An antibody aimed at this target, a bacterial PqqD family protein, has to satisfy two kinds of surface at once. Greasy helix faces want to be covered by nonpolar side chains, while the acidic groups around them want positive charge or hydrogen bonds, and a side chain that suits one can easily offend the other. Everything below, structures and outcomes alike, is computed: these are a model's predictions of binding, not laboratory measurements.

Target: MTWQEGIDTLIRLMKGVLTMASQVRIPDSIAVHDLQGELLLLNSATGVSVSLDPMGTRMWLLIQEHHALDKVLDALLHEYDVTEAQCVHDLLSFVARMLEEGFIETGDVETS

Starting antibody, heavy and light variable domains: VH: QVQLQESGPGLVKPSETLSLTCAVSGYDIEDLLSLGWIRQPPGKGLEWIGSIFLLETANYNPSLKSRVTISVDTSKNQFSLKLSSVTAADTAVYYCAGILLSTDALDNWGQGTLVTVSS VL: QSVLTQPPSVSAAPGQKVTISCSGSSSNKGIKGLSWYQQLPGTAPKLLIYDGNKRPSGIPDRFSGSKSGTSATLGITGLQTGDEADYYCGTHKKRGVTVFGGGTKLEIK

This is the structural model for those sequences.
């Protein structure tokens, strides 16, 4: 599978669940530990933990601040000298991983 | 590989709407980063008309924004351009093009189709 | 508003080299996702360089790109008569928003 084919698969999977205007949230069960500026996440509900590298740490913090993926993308494009394609790839890969592992959830579950 | 083909009337009367369709083959348009339209008046440079990002967000050249609509038909793997209230200044070769995630650039272009605005 | 400035024309003899510049305005914090396109007479544009210095498959290495701040350069070595074309720089700012330079005509004499 080429790099492009892997990216295309991620976009298709995410479009069934999210758009770039979608909001995500961090469940209350997630504990966050700062290890020398890089985060360790622990999901107390599942017992799973994950260590974030610097880019993952920044994406997590931006999700915590903005919630909406398009705003997170805008912040990344403002802060880093990278292409939009690279940011989309990295953000969707990160969001897919965080959703799969239960560290984030889609949007507002209740409106009333 | 991705192939793009423009189609539509080559002659449009002033004040009417220019309407073009781009048929995409060899690739699913749902997997492209962006799909866009570019035009080139005879003997002049390239002018971006507008694009749709991830089939969600359309953005248009500010100079054309009030007259332009880009739409998508995923069931036909096609996207379209409508440019309303045309004048002779809208005479140009019109290209459709796509942006892949691997390049973040317009790496796939249609052959282009000349549209003449004349009475 | 965003402007990419290119020289209107350049010329050189076969076998020589040329550079074509592309300069952004100071209001556009640098040039992101910069690309170069070749338009042979009577044809659609073709991608030559993406992300400032990368070549798509099939583009020979005598085409090169560089980028610094708000400026970029396309270099062509070993010029051939078939290189006579118009060359455009372009940027993908975000969300598909694209800006093109005015184009540079390369004449091979």
């Amino acid at each position: 599978m080429t790099w492009q084919e892997g990216i295309d698969t991620l976009i298709r999977l995410m479009k069934g669940v999210l758009t770039m205007a979608s909001q995500v949230r961090i469940p209350d069960s997630i504990a966050v530990h700062d290890l020398q500026g890089e985060l360790l996440l622990l999901n107390s509900a599942t017992g799973v933990s994950v260590s974030l590298d610097p880019m993952g740490t920044r994406m997590w913090l931006l999700i915590q601040e903005h919630h909406a993926l398009d705003k997170v993308l805008d912040a990344l494009l403002h802060e880093y000298d990278v292409t939009e394609a690279q940011c989309v790839h990295d953000l969707l890969s990160f969001v897919a991983r965080m959703l799969e592992e239960g560290f984030i959830e889609t949007g507002d579950v209740e409106t009333s | 590989q991705v192939q793009l083909q423009e189609s539509g009337p080559g002659l449009v009367k002033p004040s009417e709407t220019l309407s073009l369709t781009c048929a995409v083959s060899g690739y699913d348009i749902e997997d492209l980063l962006s799909l866009g339209w570019i035009r080139q008046p005879p003997g002049k440079g390239l002018e971006w008309i507008g694009s749709i990002f991830l089939l969600e967000t359309a953005n248009y050249n500010p100079s054309l924004k009030s007259r332009v609509t880009i739409s998508v038909d995923t069931s036909k793997n096609q996207f379209s351009l409508k440019l309303s209230s045309v004048t002779a200044a809208d005479t140009a070769v019109y290209y459709c093009a796509g942006i892949l995630l691997s390049t973040d650039a317009l790496d796939n272009w249609g052959q282009g189709t000349l549209v003449t605005v004349s009475s | 508003q965003s402007v990419l400035t290119q020289p209107p024309s350049v010329s050189a003899a076969p076998g020589q080299k040329v550079t074509i510049s592309c300069s952004g305005s100071s209001s556009n914090k640098g040039i992101k996702g910069l690309s170069w396109y070749q338009q042979l007479p009577g044809t659609a544009p073709k991608l030559l360089i993406y992300d400032g210095n990368k070549r798509p498959s099939g583009i020979p290495d005598r085409f090169s790109g560089s980028k610094s701040g708000t400026s970029a350069t396309l270099g062509i070595t070993g010029l051939q008569t078939g290189d006579e074309a118009d060359y455009y720089c372009g940027t993908h700012k975000k969300r598909g928003v694209t800006v093109f330079g005015g184009g540079t005509k390369l004449e091979i004499k």

Residues are numbered sequentially along each chain as shown, not by an antibody scheme. In the starting model, heavy-chain L101 packs against target I7, I11, A85 and V88, the greasy center of the site. Heavy-chain L54 covers I11 and M20 at one edge. On the other side, light-chain K94 and R95 form salt bridges with the target's acidic residues. This antibody is the first incumbent.

One design pairs heavy-chain L54→I with heavy-chain D104→Y. It is predicted to bind far worse than the incumbent, which stays. In the incumbent, L54 packs on target I11 and M20, while D104 packs on T83 and A85 and its side chain hydrogen-bonds to the backbone of E84. The new pose is too uncertain to read contacts from. Tyrosine lacks aspartate's charge, which may matter here, but the two swaps can't be separated.

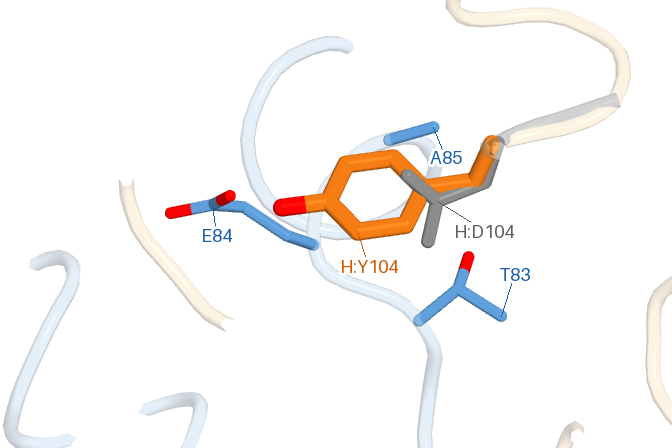
Heavy-chain D104→Y laid onto the earlier pose, with the old side chain gray, the new one orange and target T83, E84 and A85 blue. In every panel, a dashed line is a polar contact in that particular model; only those that persist from model to model count as bonds in the text.

The next design makes heavy-chain D104→S and light-chain K94→R. It is expected to come out behind the incumbent, plainly so, and isn't carried forward. K94 forms a salt bridge with target D74, and arginine keeps the positive charge that this needs. Serine at 104 is polar but smaller and uncharged, so it is perhaps the likelier source of the loss. No reliable pose exists to confirm that.

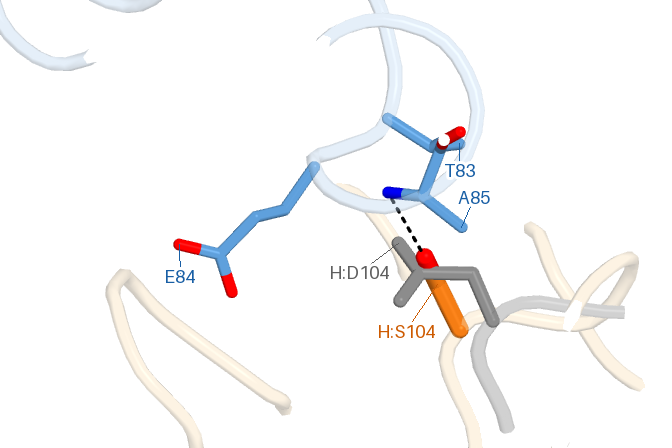
Heavy-chain D104→S beside target T83, E84 and A85.

Three swaps come together here: heavy-chain F53→H, light-chain K32→I and light-chain R95→H. The model expects this design to grip the target much more loosely than the incumbent does, so the incumbent remains. F53 packs on target E84, and K32 hydrogen-bonds to the backbone of L77 and Y80. R95 does the most, with salt bridges to D74 and E84, packing on L73 and a hydrogen bond to the backbone of D70. Isoleucine can't replace lysine's polar contacts, and histidine is a weaker positive charge than arginine. The shares of blame are unknown.

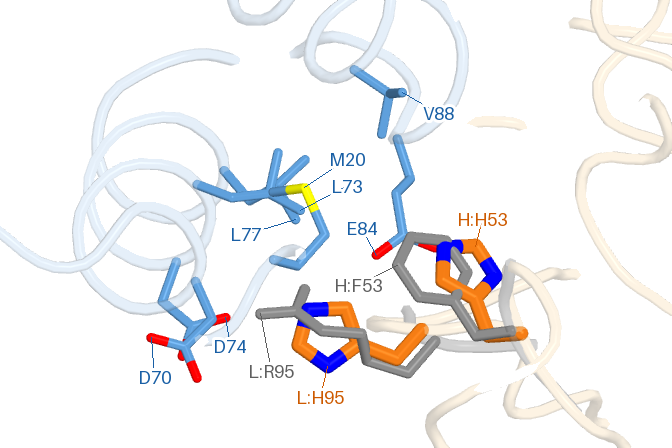
Light-chain R95→H and heavy-chain F53→H laid onto the earlier pose, near target M20, D70, L73, D74, L77, E84 and V88.

Heavy-chain L101→R is tried with light-chain R95→L. Against the target, this design is predicted to perform far worse than the incumbent, which is kept. The pair puts a charge where L101 sits among target I7, I11, A85 and V88, and removes one from beside D74 and E84. Both moves look like polarity mismatches, though the model gives no dependable new contacts and doesn't say which costs more.

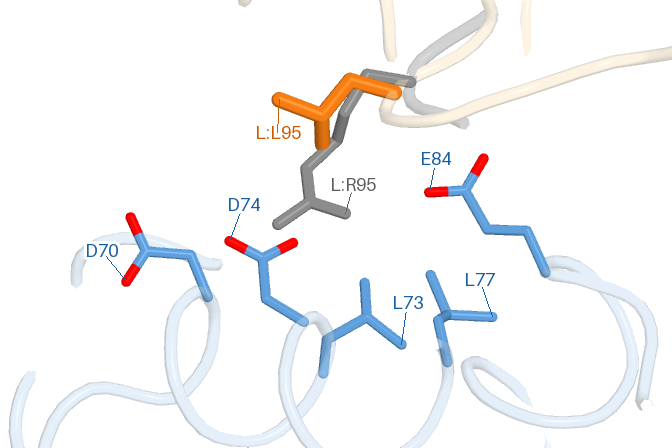
Light-chain R95→L laid onto the earlier pose, near target D70, L73, D74, L77 and E84.

Heavy-chain L33→Y and light-chain G96→V make up another design. Its predicted binding is worse than the incumbent's, and it is dropped. L33 packs on target A85, and G96 makes only slight contact with E84. Both new side chains are bulkier than the old, so crowding is a possible reason, but the pose is too unsure to show it.

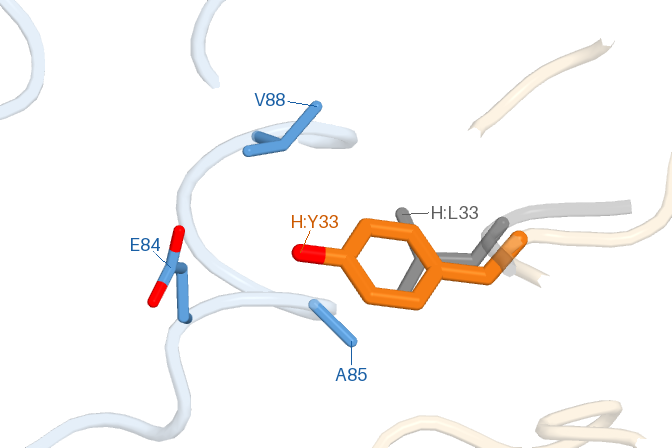
Heavy-chain L33→Y near target E84, A85 and V88.

The following design places proline twice, as heavy-chain D104→P and light-chain R95→P. The predicted verdict is a large loss, and the incumbent stands. Proline carries no charge, so it can't replace D104's side-chain hydrogen bond to the backbone of target E84, or R95's salt bridges with D74 and E84. That fits the result without dividing it between the two positions.

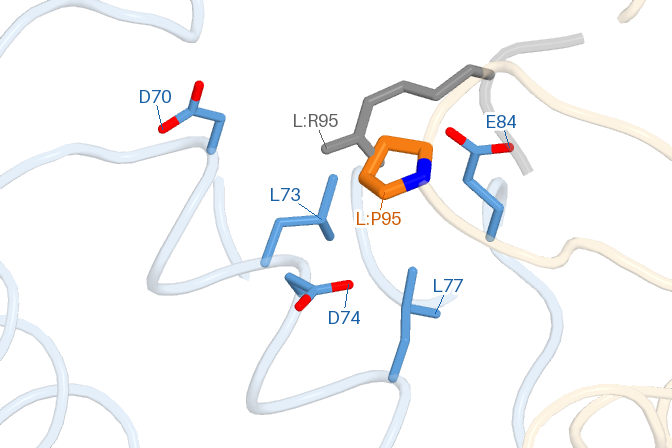
Light-chain R95→P near target D70, L73, D74, L77 and E84.

Heavy-chain D31→Y, S102→N and D104→I are combined next. If tested, this design should come out far behind the incumbent, so none of the three is kept. D31 has a mixed role: it forms a salt bridge with target R12 but sits close to D8, which has the same charge. S102 packs on W3 and Q4 and hydrogen-bonds to Q4. Two of the swaps remove a negative charge, a plausible cost, but no trustworthy pose shows what replaces the old contacts.

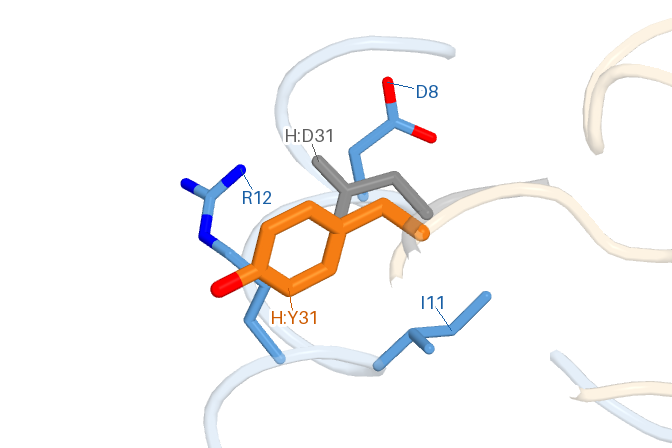
Heavy-chain D31→Y laid onto the earlier pose, near target D8, I11 and R12.

Neighboring leucines change together in heavy-chain L54→Y and L55→Y. This design is expected to hold the target more loosely than the incumbent, which carries on. L54 packs on target I11 and M20, while L55 only grazes K15. Tyrosine is larger and more polar than leucine, and may fit this edge poorly. The modelled pose is too vague to test the idea.

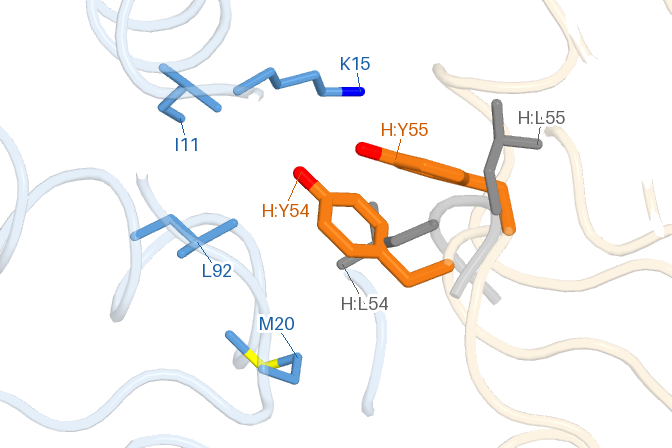
Heavy-chain L54→Y and L55→Y near target I11, K15, M20 and L92.

Heavy-chain L101→W is joined by heavy-chain S102→E. The design's predicted binding beats the incumbent's, and it becomes the new incumbent. W101 keeps the packing on target I7, I11, A85 and V88 and adds Q4 and H89. E102 still packs on W3 but gives up the hydrogen bonds to Q4. Elsewhere, heavy-chain E30 gains a salt bridge with K15, and heavy-chain Y27 loses its hydrogen bond to D8. The broader aromatic surface of W101 is a likely reason for the gain, though the swaps aren't tested apart.

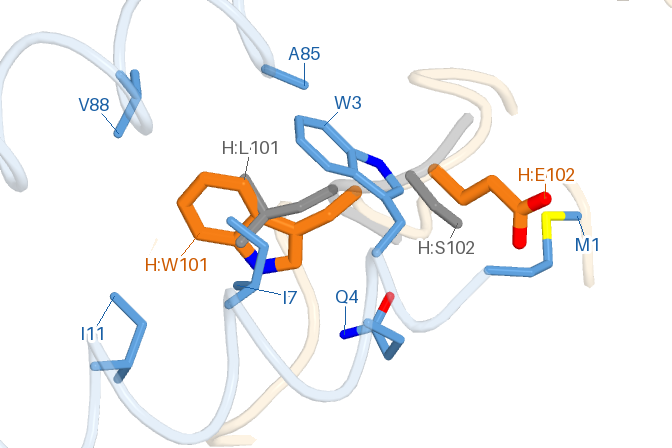
Heavy-chain L101→W and S102→E near target M1, W3, Q4, I7, I11, A85 and V88.

On that background, one design carries heavy-chain Y27→H and D104→S. It is predicted to underperform the incumbent, and both swaps are discarded. Y27 hydrogen-bonds to target Q4 and packs on it, whereas H27 only brushes it. D104 hydrogen-bonds to the backbone of E84 and A85, whereas S104 has just faint contact with T83 and A85. Serine's shorter side chain may explain part of the loss, and the weakened contact at 27 may explain some too.

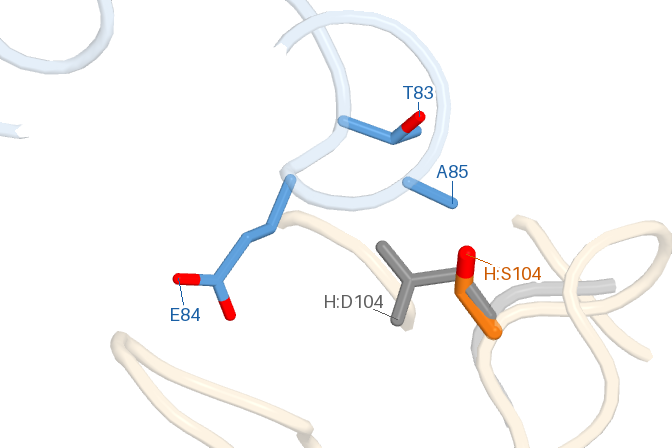
Heavy-chain D104→S near target T83, E84 and A85.

Two light-chain swaps follow, K29→S and R95→Y. The model puts this design about level with the incumbent, and it isn't adopted. K29 has only marginal contact with target H78, and S29 has none that lasts. Y95 gives up the salt bridges with D74 and E84, but packs on M20 as well as L73 and keeps the backbone hydrogen bond to E84. Aromatic packing may roughly offset the lost charge.

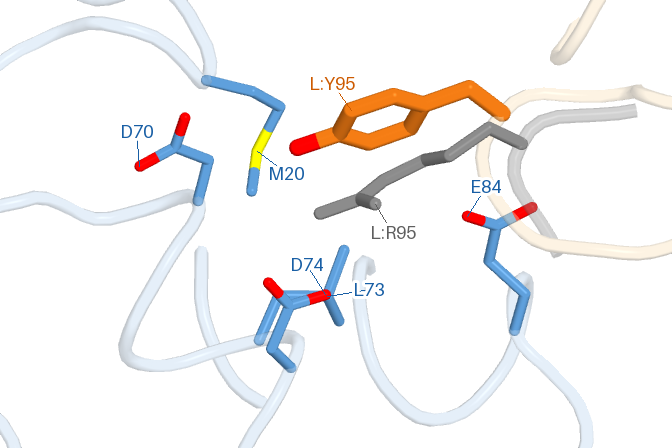
Light-chain R95→Y near target M20, D70, L73, D74 and E84.

Two light-chain glycines are replaced in the next design, G33→F and G52→N. It is predicted to outperform the incumbent and takes its place. G33 has no steady contact with the target, while F33 packs on D81, V82 and T83. Position 52 has no steady contact before or after. The new aromatic packing is therefore the likelier source of the gain, even though heavy-chain Y27 loses packing on Q4 and W101 loses packing on I11.

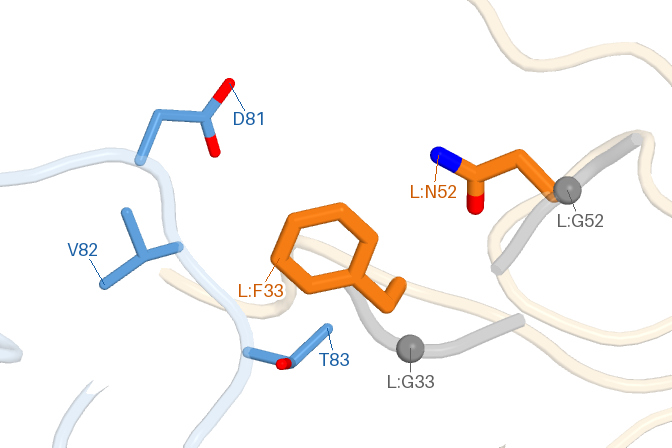
Light-chain G33→F and G52→N near target D81, V82 and T83.

Heavy-chain F53→P, heavy-chain E102→D and light-chain K32→A arrive as a trio. Once made, they are expected to leave the binder gripping far more loosely than the incumbent, which stays in place. Alanine is too small and nonpolar to replace K32's hydrogen bonds to the backbone of target L77 and Y80. Proline loses the aromatic ring that packs on E84, and aspartate keeps E102's charge on a shorter side chain. Without a clear pose, the damage can't be assigned.

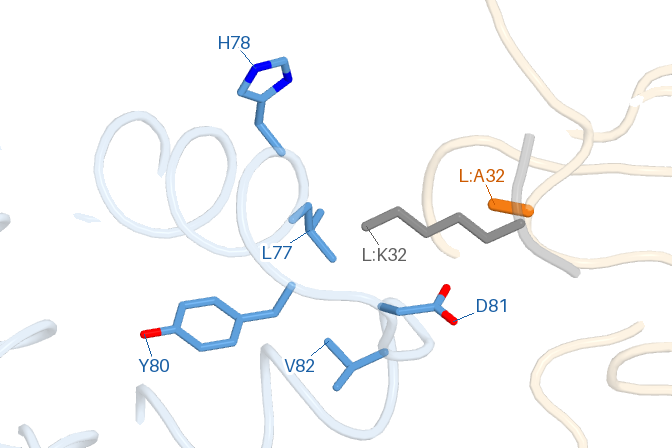
Light-chain K32→A laid onto the earlier pose, near target L77, H78, Y80, D81 and V82.

Heavy-chain L54→Q is paired with heavy-chain D104→S. This design is predicted to do far worse than the incumbent, and neither swap survives. In the incumbent, L54 packs on target M14 and M20. Q54 packs on T19 and hydrogen-bonds to the backbone of M20, but heavy-chain E56 loses its own bond there. S104 again makes only weak contact. Trading greasy packing for polarity at 54 may hurt, alongside the change at 104.

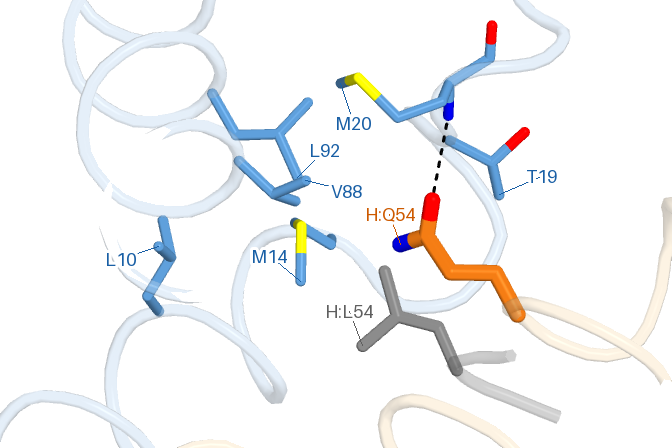
Heavy-chain L54→Q near target L10, M14, T19, M20, V88 and L92.

Glutamine returns in the next design, heavy-chain L33→I with L54→Q. Its predicted binding is again far behind the incumbent's, so the incumbent holds. I33 still packs on target A85, as L33 does. Q54 again hydrogen-bonds to the backbone of M20 without the packing on M14 and M20, and W101 loses its packing on W3 and I7. The lost greasy contact fits the result, though the swap at 33 may contribute.

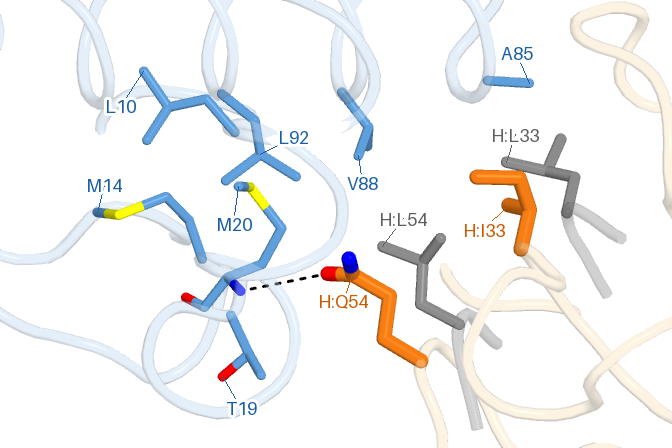
Heavy-chain L54→Q and L33→I near target L10, M14, T19, M20, A85, V88 and L92.

Another design brings together heavy-chain I99→V, heavy-chain L100→T and light-chain K94→R. Its predicted binding is better than the incumbent's, and all three swaps are carried forward. R94 keeps the salt bridge with target D74 and adds packing on L77. Positions 99 and 100 have no steady contact before or after. W101 regains I11, but both it and E102 lose W3. Arginine's larger side chain with the same charge is a reasonable, unproven explanation.

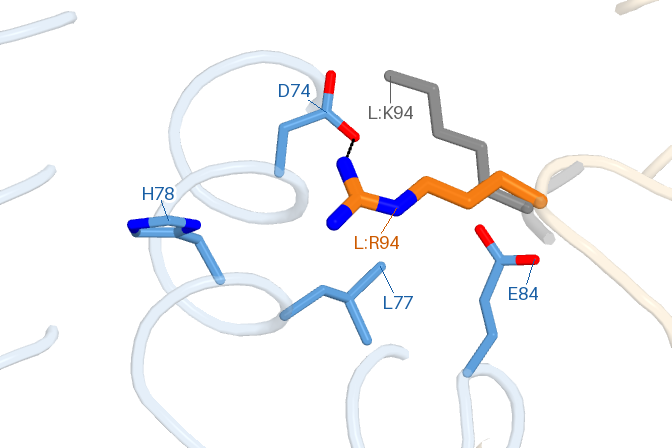
Light-chain K94→R near target D74, L77, H78 and E84.

That design is the overall best, and is predicted to bind far better than the starting antibody.

Best design, heavy and light variable domains: VH: QVQLQESGPGLVKPSETLSLTCAVSGYDIEDLLSLGWIRQPPGKGLEWIGSIFLLETANYNPSLKSRVTISVDTSKNQFSLKLSSVTAADTAVYYCAGVTWETDALDNWGQGTLVTVSS VL: QSVLTQPPSVSAAPGQKVTISCSGSSSNKGIKFLSWYQQLPGTAPKLLIYDNNKRPSGIPDRFSGSKSGTSATLGITGLQTGDEADYYCGTHKRRGVTVFGGGTKLEIK

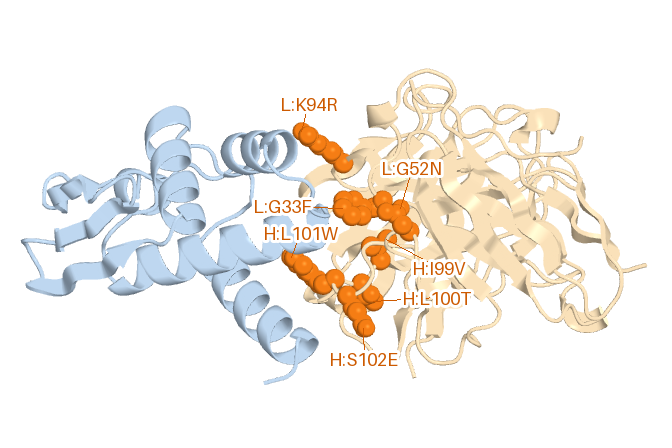
The whole complex, with the target pale blue, the antibody pale orange and the side chains that differ from the start shown as orange spheres.

The predictions favor a large aromatic side chain at heavy-chain 101, against target I7, I11, A85 and V88; the design with arginine there fares badly. At heavy-chain 54 they favor leucine, since every design with isoleucine, tyrosine or glutamine falls behind, always with a second swap present. Heavy-chain D104 is best left alone: serine, tyrosine, proline and isoleucine all appear only in losing designs, and each removes its charge.

On the light chain, an aromatic residue at 33 suits the loop at D81, V82 and T83, and a positive charge at 94 suits D74. Arginine at 94 appears in both a losing and a winning design, so its benefit depends on its company or is small. At 95, arginine is a sound choice and tyrosine looks tolerable, while histidine, leucine and proline come only with large losses. Lysine at 32 also seems worth keeping. The things to avoid are charge in the greasy center, lost packing near M20, and lost polar contacts around E84. Most of these swaps were made in company, so each lesson is a lead to test singly.